# A helical minibinder against a sigma-24 subunit

An aspartate sits beside a strip of hydrophobic side chains on the RNA polymerase sigma-24 subunit (ECF subfamily) of Bacillus selenitireducens. This mostly helical surface is the site for a 65-residue minibinder. All structures and binding effects here are computed predictions, and none has been measured.

Target: MDTKTFLSQAIWLDRLIQSKVEQQGRLKELALKVTTTYQDNPVQGGLRENSRMEASLVDLMALGEEINADIDRLIEVKQEIRRAVKTVDNLSYQPVLEMRYLDGRSWDDVAEIMSYDKRTVHRIHGRAIRELENKGVTKCH

Starting binder: MARERIRRELDREFEELIRALRRSPAPDYEFDIRSLRRLFNRLIDNGNTALARRALRALYRFRSQ

Predicted structure:
């Protein structure tokens, strides 16, 4: 796994988890609508409404388990990234990597916070990546 | 002793942030989200995985609102 792919894992997992949390929200809204319909028309909401409610709850439980597993993986990945970032000898490079890969800030945000132009940020990033590659600290396992 | 005290202080900080984020409206919402993210980073540095998991779940819950 190359160094940029290793560092980008947290960004990717964050996007995946966000998508699943949004889906979870939609499933909760659907379950609420079924409950409201049943309360308004209990006689007409009989066995068919109960089966749809049960299916929605099963999907919700399964999605919750996926989110929990992805969160555990993200914690592991962030710990790996943080250990790698701490190996960078030039201490001024560490905040650039942390803001981008651990905090998820855009390169524009990183530049603004550090008071660097974007070219300087890209140069620092490139040097930090090369150092990590030379040290071989970006291997998973 | 010091490890136990630090853990209790981190738990208290987490609960205070969650309480602040649950207010509606929450006028300091962005500041409190950033504070929770900083707490999460400290928790993974300290190896407090249990509270780190709770903090990260909370970050996604509040970010999706």
């Amino acid at each position: 796994m190359d160094t940029k792919t290793f560092l980008s894992q947290a960004i990717w997992l964050d996007r995946l988890i966000q998508s699943k949390v949004e889906q979870q929200g939609r499933l909760k809204e659907l379950a609420l609508k079924v409950t409201t319909t049943y309360q308004d028309n209990p006689v007409q909401g009989g066995l068919r409404e109960n089966s749809r409610m049960e299916a929605s709850l099963v999907d919700l439980m399964a999605l919750g388990e996926e989110i929990n597993a992805d969160i555990d993986r993200l914690i592991e990945v962030k710990q790996e990234i943080r250990r790698a970032v701490k190996t960078v000898d030039n201490l001024s490079y560490q905040p650039v990597l942390e803001m981008r890969y651990l905090d998820g800030r855009s390169w524009d945000d990183v530049a603004e916070i550090m008071s660097y132009d974007k070219r300087t940020v890209h140069r620092i990033h490139g040097r930090a990546i090369r150092e990590l590659e030379n040290k071989g600290v970006t291997k998973c396992h | 002793m010091a490890r136990e005290r630090i853990r209790r202080e981190l738990d208290r900080e987490f609960e205070e942030l969650i309480r602040a984020l649950r207010r509606s409206p929450a006028p300091d919402y962005e500041f409190d989200i950033r504070s929770l993210r900083r707490l999460f980073n400290r928790l993974i540095d300290n190896g407090n995985t249990a509270l780190a998991r709770r903090a990260l779940r909370a970050l996604y819950r509040f970010r999706s609102q």

The binder's helix 2 lays F40 and I44 against target I75, K78 and Q79. Helix 3 sets L56 on target I71, L74 and I75, and Y60 and R63 beside that aspartate, D14. Replacements are always in the binder, and each mutant is compared with the parent, the best design so far.

## The contact faces of helices 2 and 3

As for I44->V + D45->E, the binder ends up with weaker predicted binding. The shorter valine only grazes the target, where isoleucine packs on K78 and Q79. Glutamate still lies against target R82 but lacks the aspartate's salt bridge, so either replacement could be responsible.

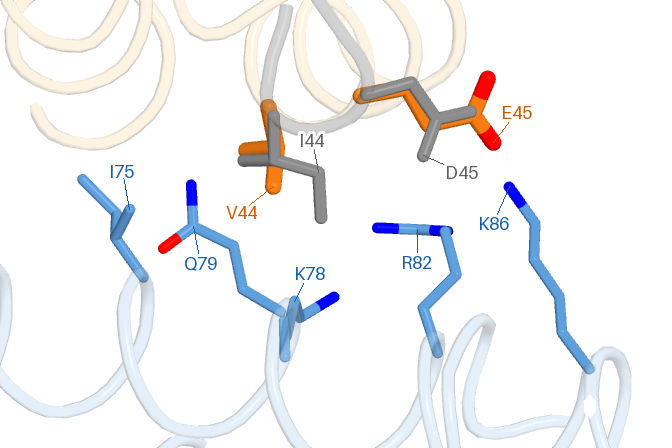
I44->V + D45->E near target I75, K78, Q79 and R82, with old side chains gray, new ones orange and target residues blue. Each close-up shows one of several predicted models, with close polar atoms joined by dashes; the text counts only contacts that most of the models share.

With F40->M + Y60->W, the modelled association deteriorates sharply. Methionine gives up the phenyl ring's packing on target I75 and hardly reaches K78. Tryptophan keeps the hydrogen bond to target D14 and adds I71, but binder L56 loses I71, perhaps displaced by the larger ring.

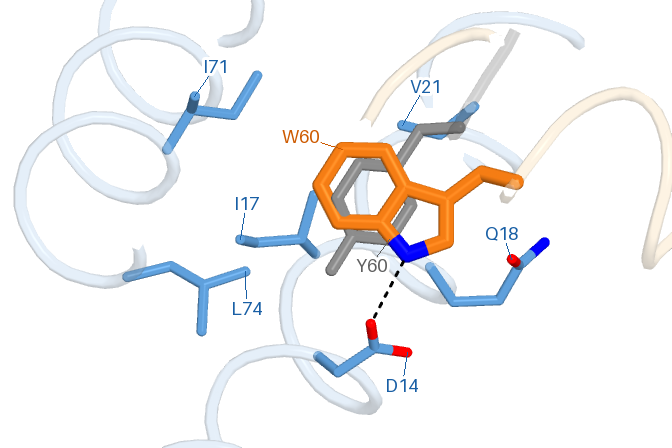
Y60->W among target D14, I17, I71 and L74.

Per the model, F40->Y + R53->H probably lowers affinity a great deal, and the mutant cannot be placed reliably. Tyrosine brings a hydroxyl to a hydrophobic contact. Histidine, short and mostly neutral, is unlikely to match arginine's salt bridge to target D72.

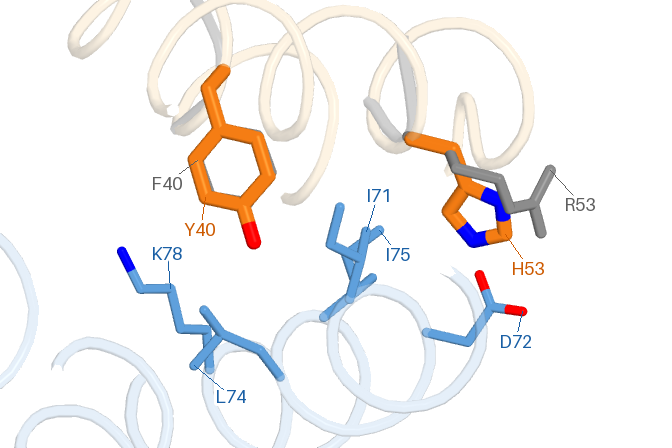
F40->Y + R53->H overlaid on the parent's pose, near target D72, I75 and K78.

The N41->M + L56->A mutant is predicted to engage the target more strongly, and it becomes the parent. Methionine trades a hydrogen bond to target D103 for packing on K78 and L102. Alanine keeps only target I71, yet its neighbors gain: F40 reaches target L74, I44 reaches I75 and Y60 reaches V21. The smaller residue may let the helices settle closer, though its effect is not isolated.

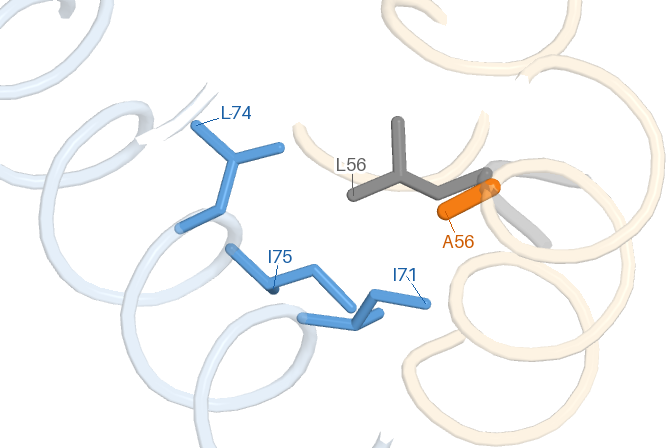
L56->A facing target I71, L74 and I75.

Basically, I44->Y + A56->V pushes predicted binding far downward, leaving no trustworthy pose. Tyrosine may be too large for the isoleucine's place on target I75, K78 and Q79, and valine branches close to the backbone, which suits a helix poorly.

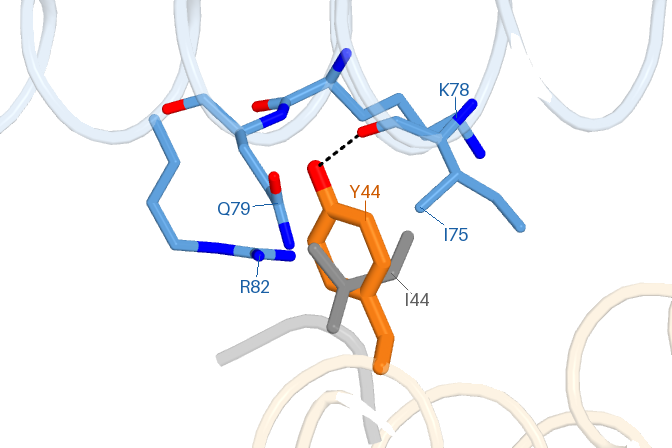
I44->Y beside target I75, K78, Q79 and R82.

## Along helix 3 and its edges

For T49->F + R57->S, computed binding is much weaker than the parent's. Phenylalanine packs on target I75 and Q79, which threonine only brushes. Serine, however, loses arginine's hydrogen bond to target N68 and most of its contact with I71. Binder A56 also leaves I71, and R63 loses its hydrogen bond to target Q18.

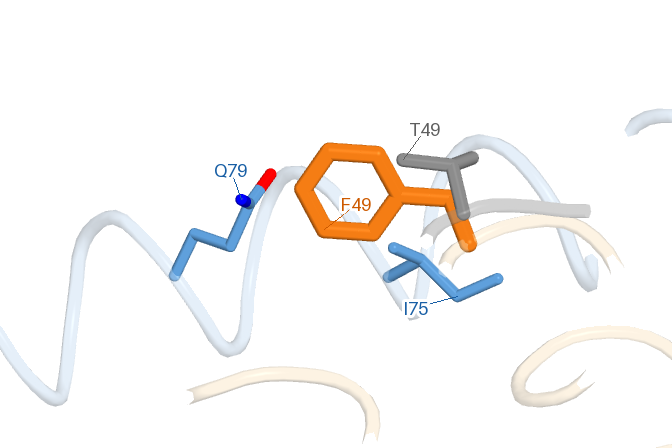
T49->F next to target I75 and Q79.

As for R63->H + S64->E, the binder is expected to bind less well. Neither new residue holds a steady contact, so arginine's salt bridge to target D14 and hydrogen bond to Q18 are gone. Glutamate also brings negative charge toward target E22, which may add to the cost.

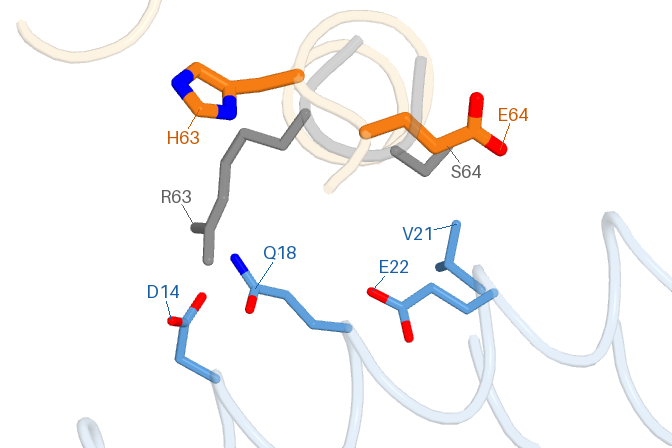
R63->H + S64->E near target D14, Q18, V21 and E22.

With Y60->S + R63->Y, predicted association falls steeply and no dependable pose emerges. Serine is too small to cover target I17, V21 and L74 as the ring does, and tyrosine at 63 has no positive charge for target D14.

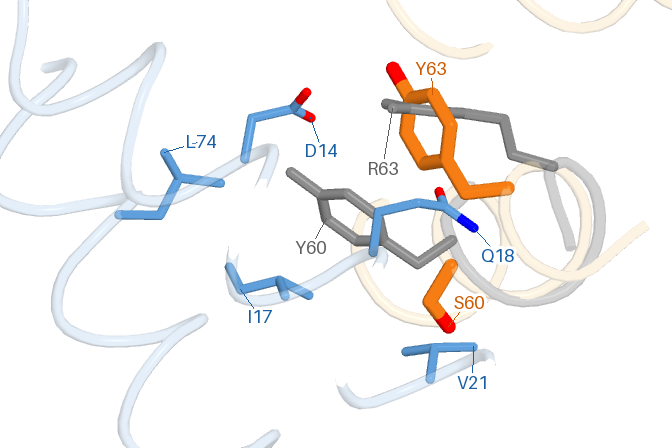
Y60->S + R63->Y overlaid on the parent's pose, near target D14, I17, Q18, V21 and L74.

## Helix 2 and its neighbors

Per the model, I44->L + R61->D leaves affinity about unchanged, and the parent stays. Leucine, the same size as isoleucine, covers the same target I75, K78 and Q79 and adds a backbone hydrogen bond to Q79. Position 61 only skims target V21 with either charge. Binder R57 swaps its hydrogen bond from target N68 to Q24.

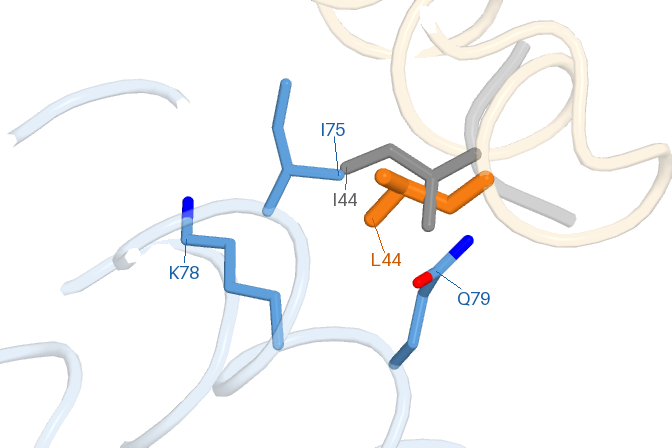
I44->L against target I75, K78 and Q79.

The L39->F + M41->N mutant engages the target more strongly in the prediction and becomes the parent. The restored asparagine exchanges methionine's packing for hydrogen bonds to target K78, D103 and the backbone of L102, a good match for this polar corner. Position 39 has no lasting target contact before or after, so contacts cannot explain any share it has in the gain.

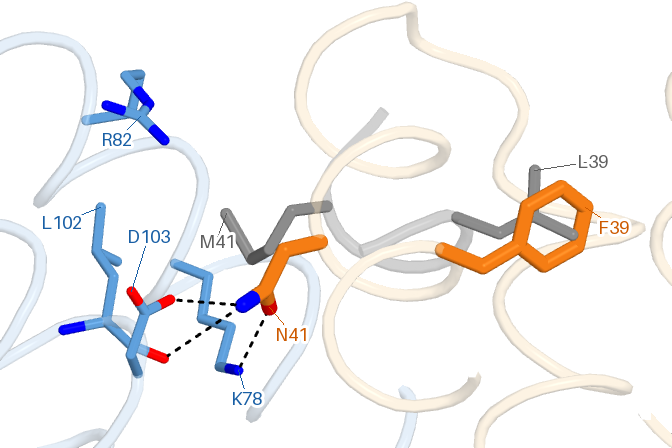
L39->F + M41->N, with target K78, R82, L102 and D103.

Basically, R38->A + F40->I pushes computed binding downward. Position 38 is out of contact either way, whereas isoleucine at 40 loses the ring's packing on target L74, I75 and K78. Lost reach at 40 is the likelier cause.

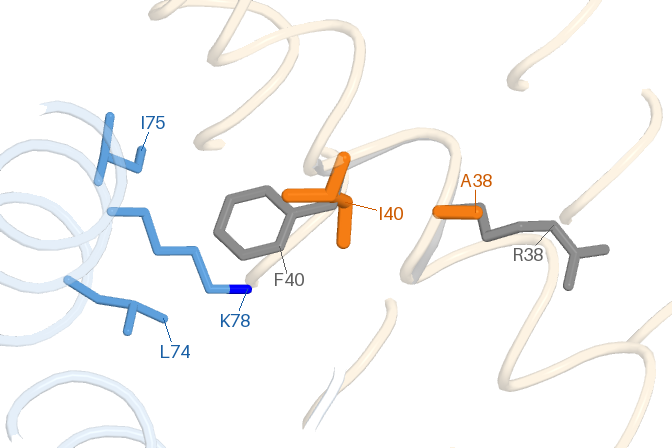
R38->A + F40->I, with target L74, I75 and K78.

## Around target I71 and D72

For R53->K + A56->F, predicted binding is far weaker than the parent's, with no credible pose. Lysine preserves the charge facing target D72, while phenylalanine puts a rigid ring where a methyl group meets target I71. Crowding is a plausible cause.

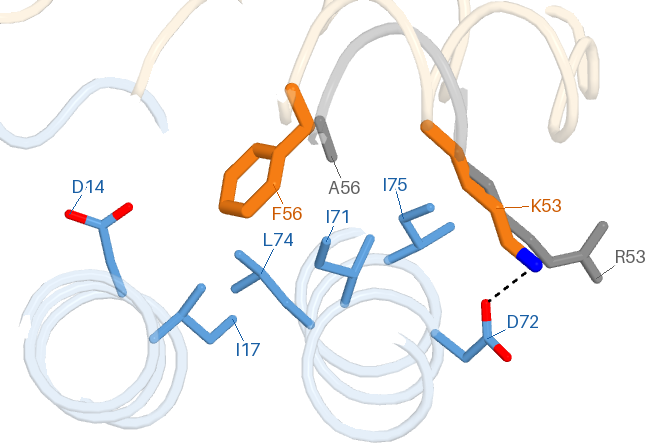
R53->K + A56->F near target I71, D72, L74 and I75.

As for R34->G + R53->K, the binder is predicted to bind about as well as before, and the parent is kept. Lysine maintains the salt bridge to target D72 and packs on I75, which shifts suspicion in the previous mutant to F56. Glycine removes a positive charge near target R105, without an evident net benefit.

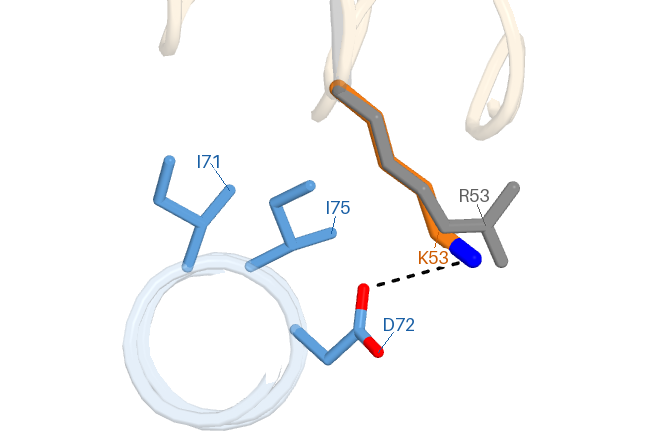
R53->K beside target I71, D72 and I75.

With F31->R + A56->F, the modelled association worsens greatly, and the binder again has no reliable placement. The parent's F31 makes no steady target contact. Phenylalanine at 56 is common to this mutant and R53->K + A56->F, suggesting that the space over target I71 does not accept a ring.

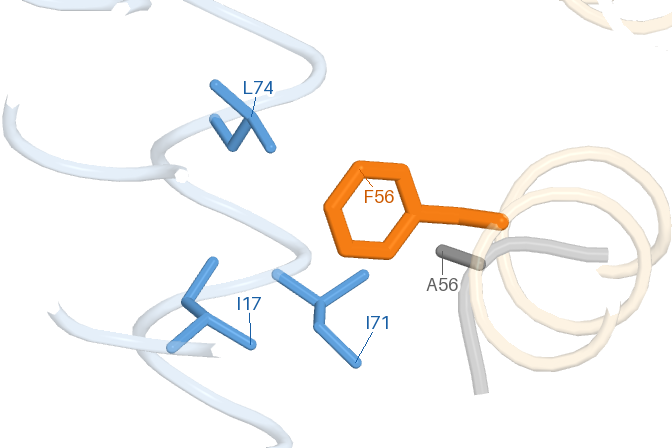
A56->F facing target I17, I71 and L74.

## Around target D14, Q18 and E22

Per the model, I44->T + Y60->W probably lowers affinity by a wide margin. Threonine keeps target I75 and gains a backbone hydrogen bond to Q79, but loses the packing on K78 and Q79. Tryptophan covers the same surface as tyrosine, with its hydrogen bond moved from target D14 to Q18. Both W60 mutants fare badly, though each also loses packing on helix 2.

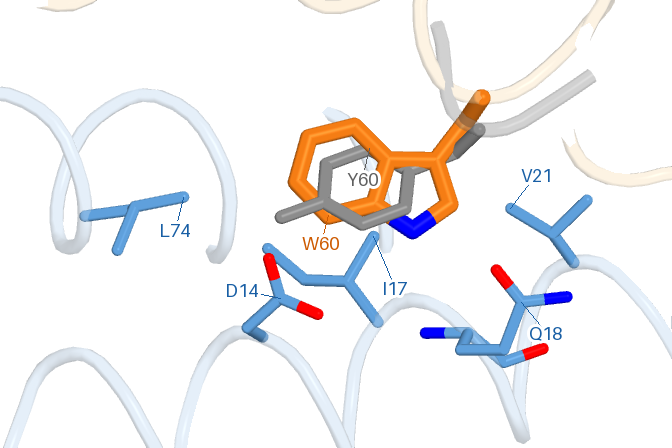
Y60->W among target D14, I17, Q18, V21 and L74.

The F31->R + S64->A mutant is predicted to engage the target as strongly as the parent and is not carried forward. Alanine packs on target E22, which serine only grazes, and R31 stays out of contact. Tolerance of R31 here further implicates F56 in the earlier pairing.

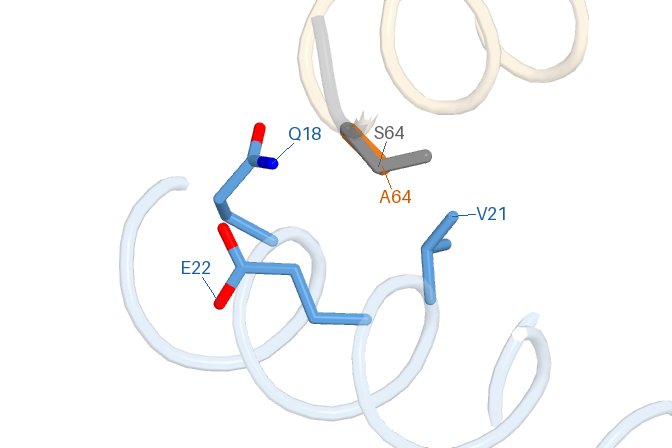
S64->A near target Q18, V21 and E22.

## What the target wants

The best design carries L39->F + L56->A relative to the start, with position 41 back to asparagine. Its modelled interface is confident, and its predicted binding is far better than the starting binder's.

Final binder: MARERIRRELDREFEELIRALRRSPAPDYEFDIRSLRRFFNRLIDNGNTALARRAARALYRFRSQ

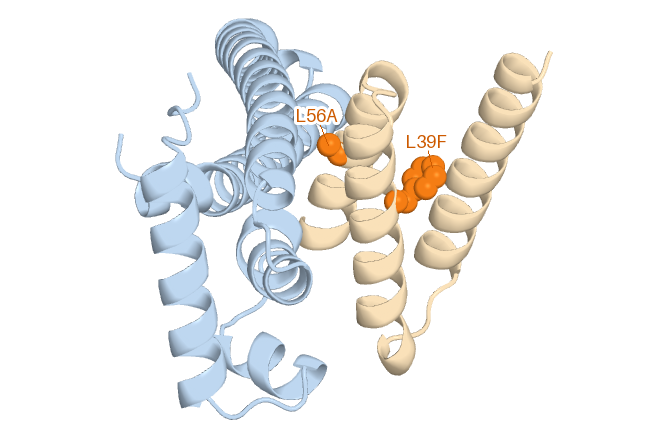
The final complex, target pale blue and binder pale orange, with side chains that differ from the start as orange spheres.

Since every mutant pairs replacements, preferences at single positions are inferences. On helix 2, the predictions favor phenylalanine at 40 and isoleucine or leucine at 44, covering target L74, I75, K78 and Q79. Around these, they favor asparagine at 41 for target K78, L102 and D103, and aspartate at 45 for R82.

On helix 3, they favor arginine or lysine at 53 for target D72 and a small alanine at 56 over I71. Tyrosine at 60 spans target I17, V21 and L74 while hydrogen bonding to D14, and arginine at 63 pairs with that same aspartate. Binder positions 31, 34 and 61 appear permissive.

The predictions argue against a ring at 56, shorter or much bulkier residues at 44, substitutes for F40 or Y60, and loss of the charges facing target D14 and D72.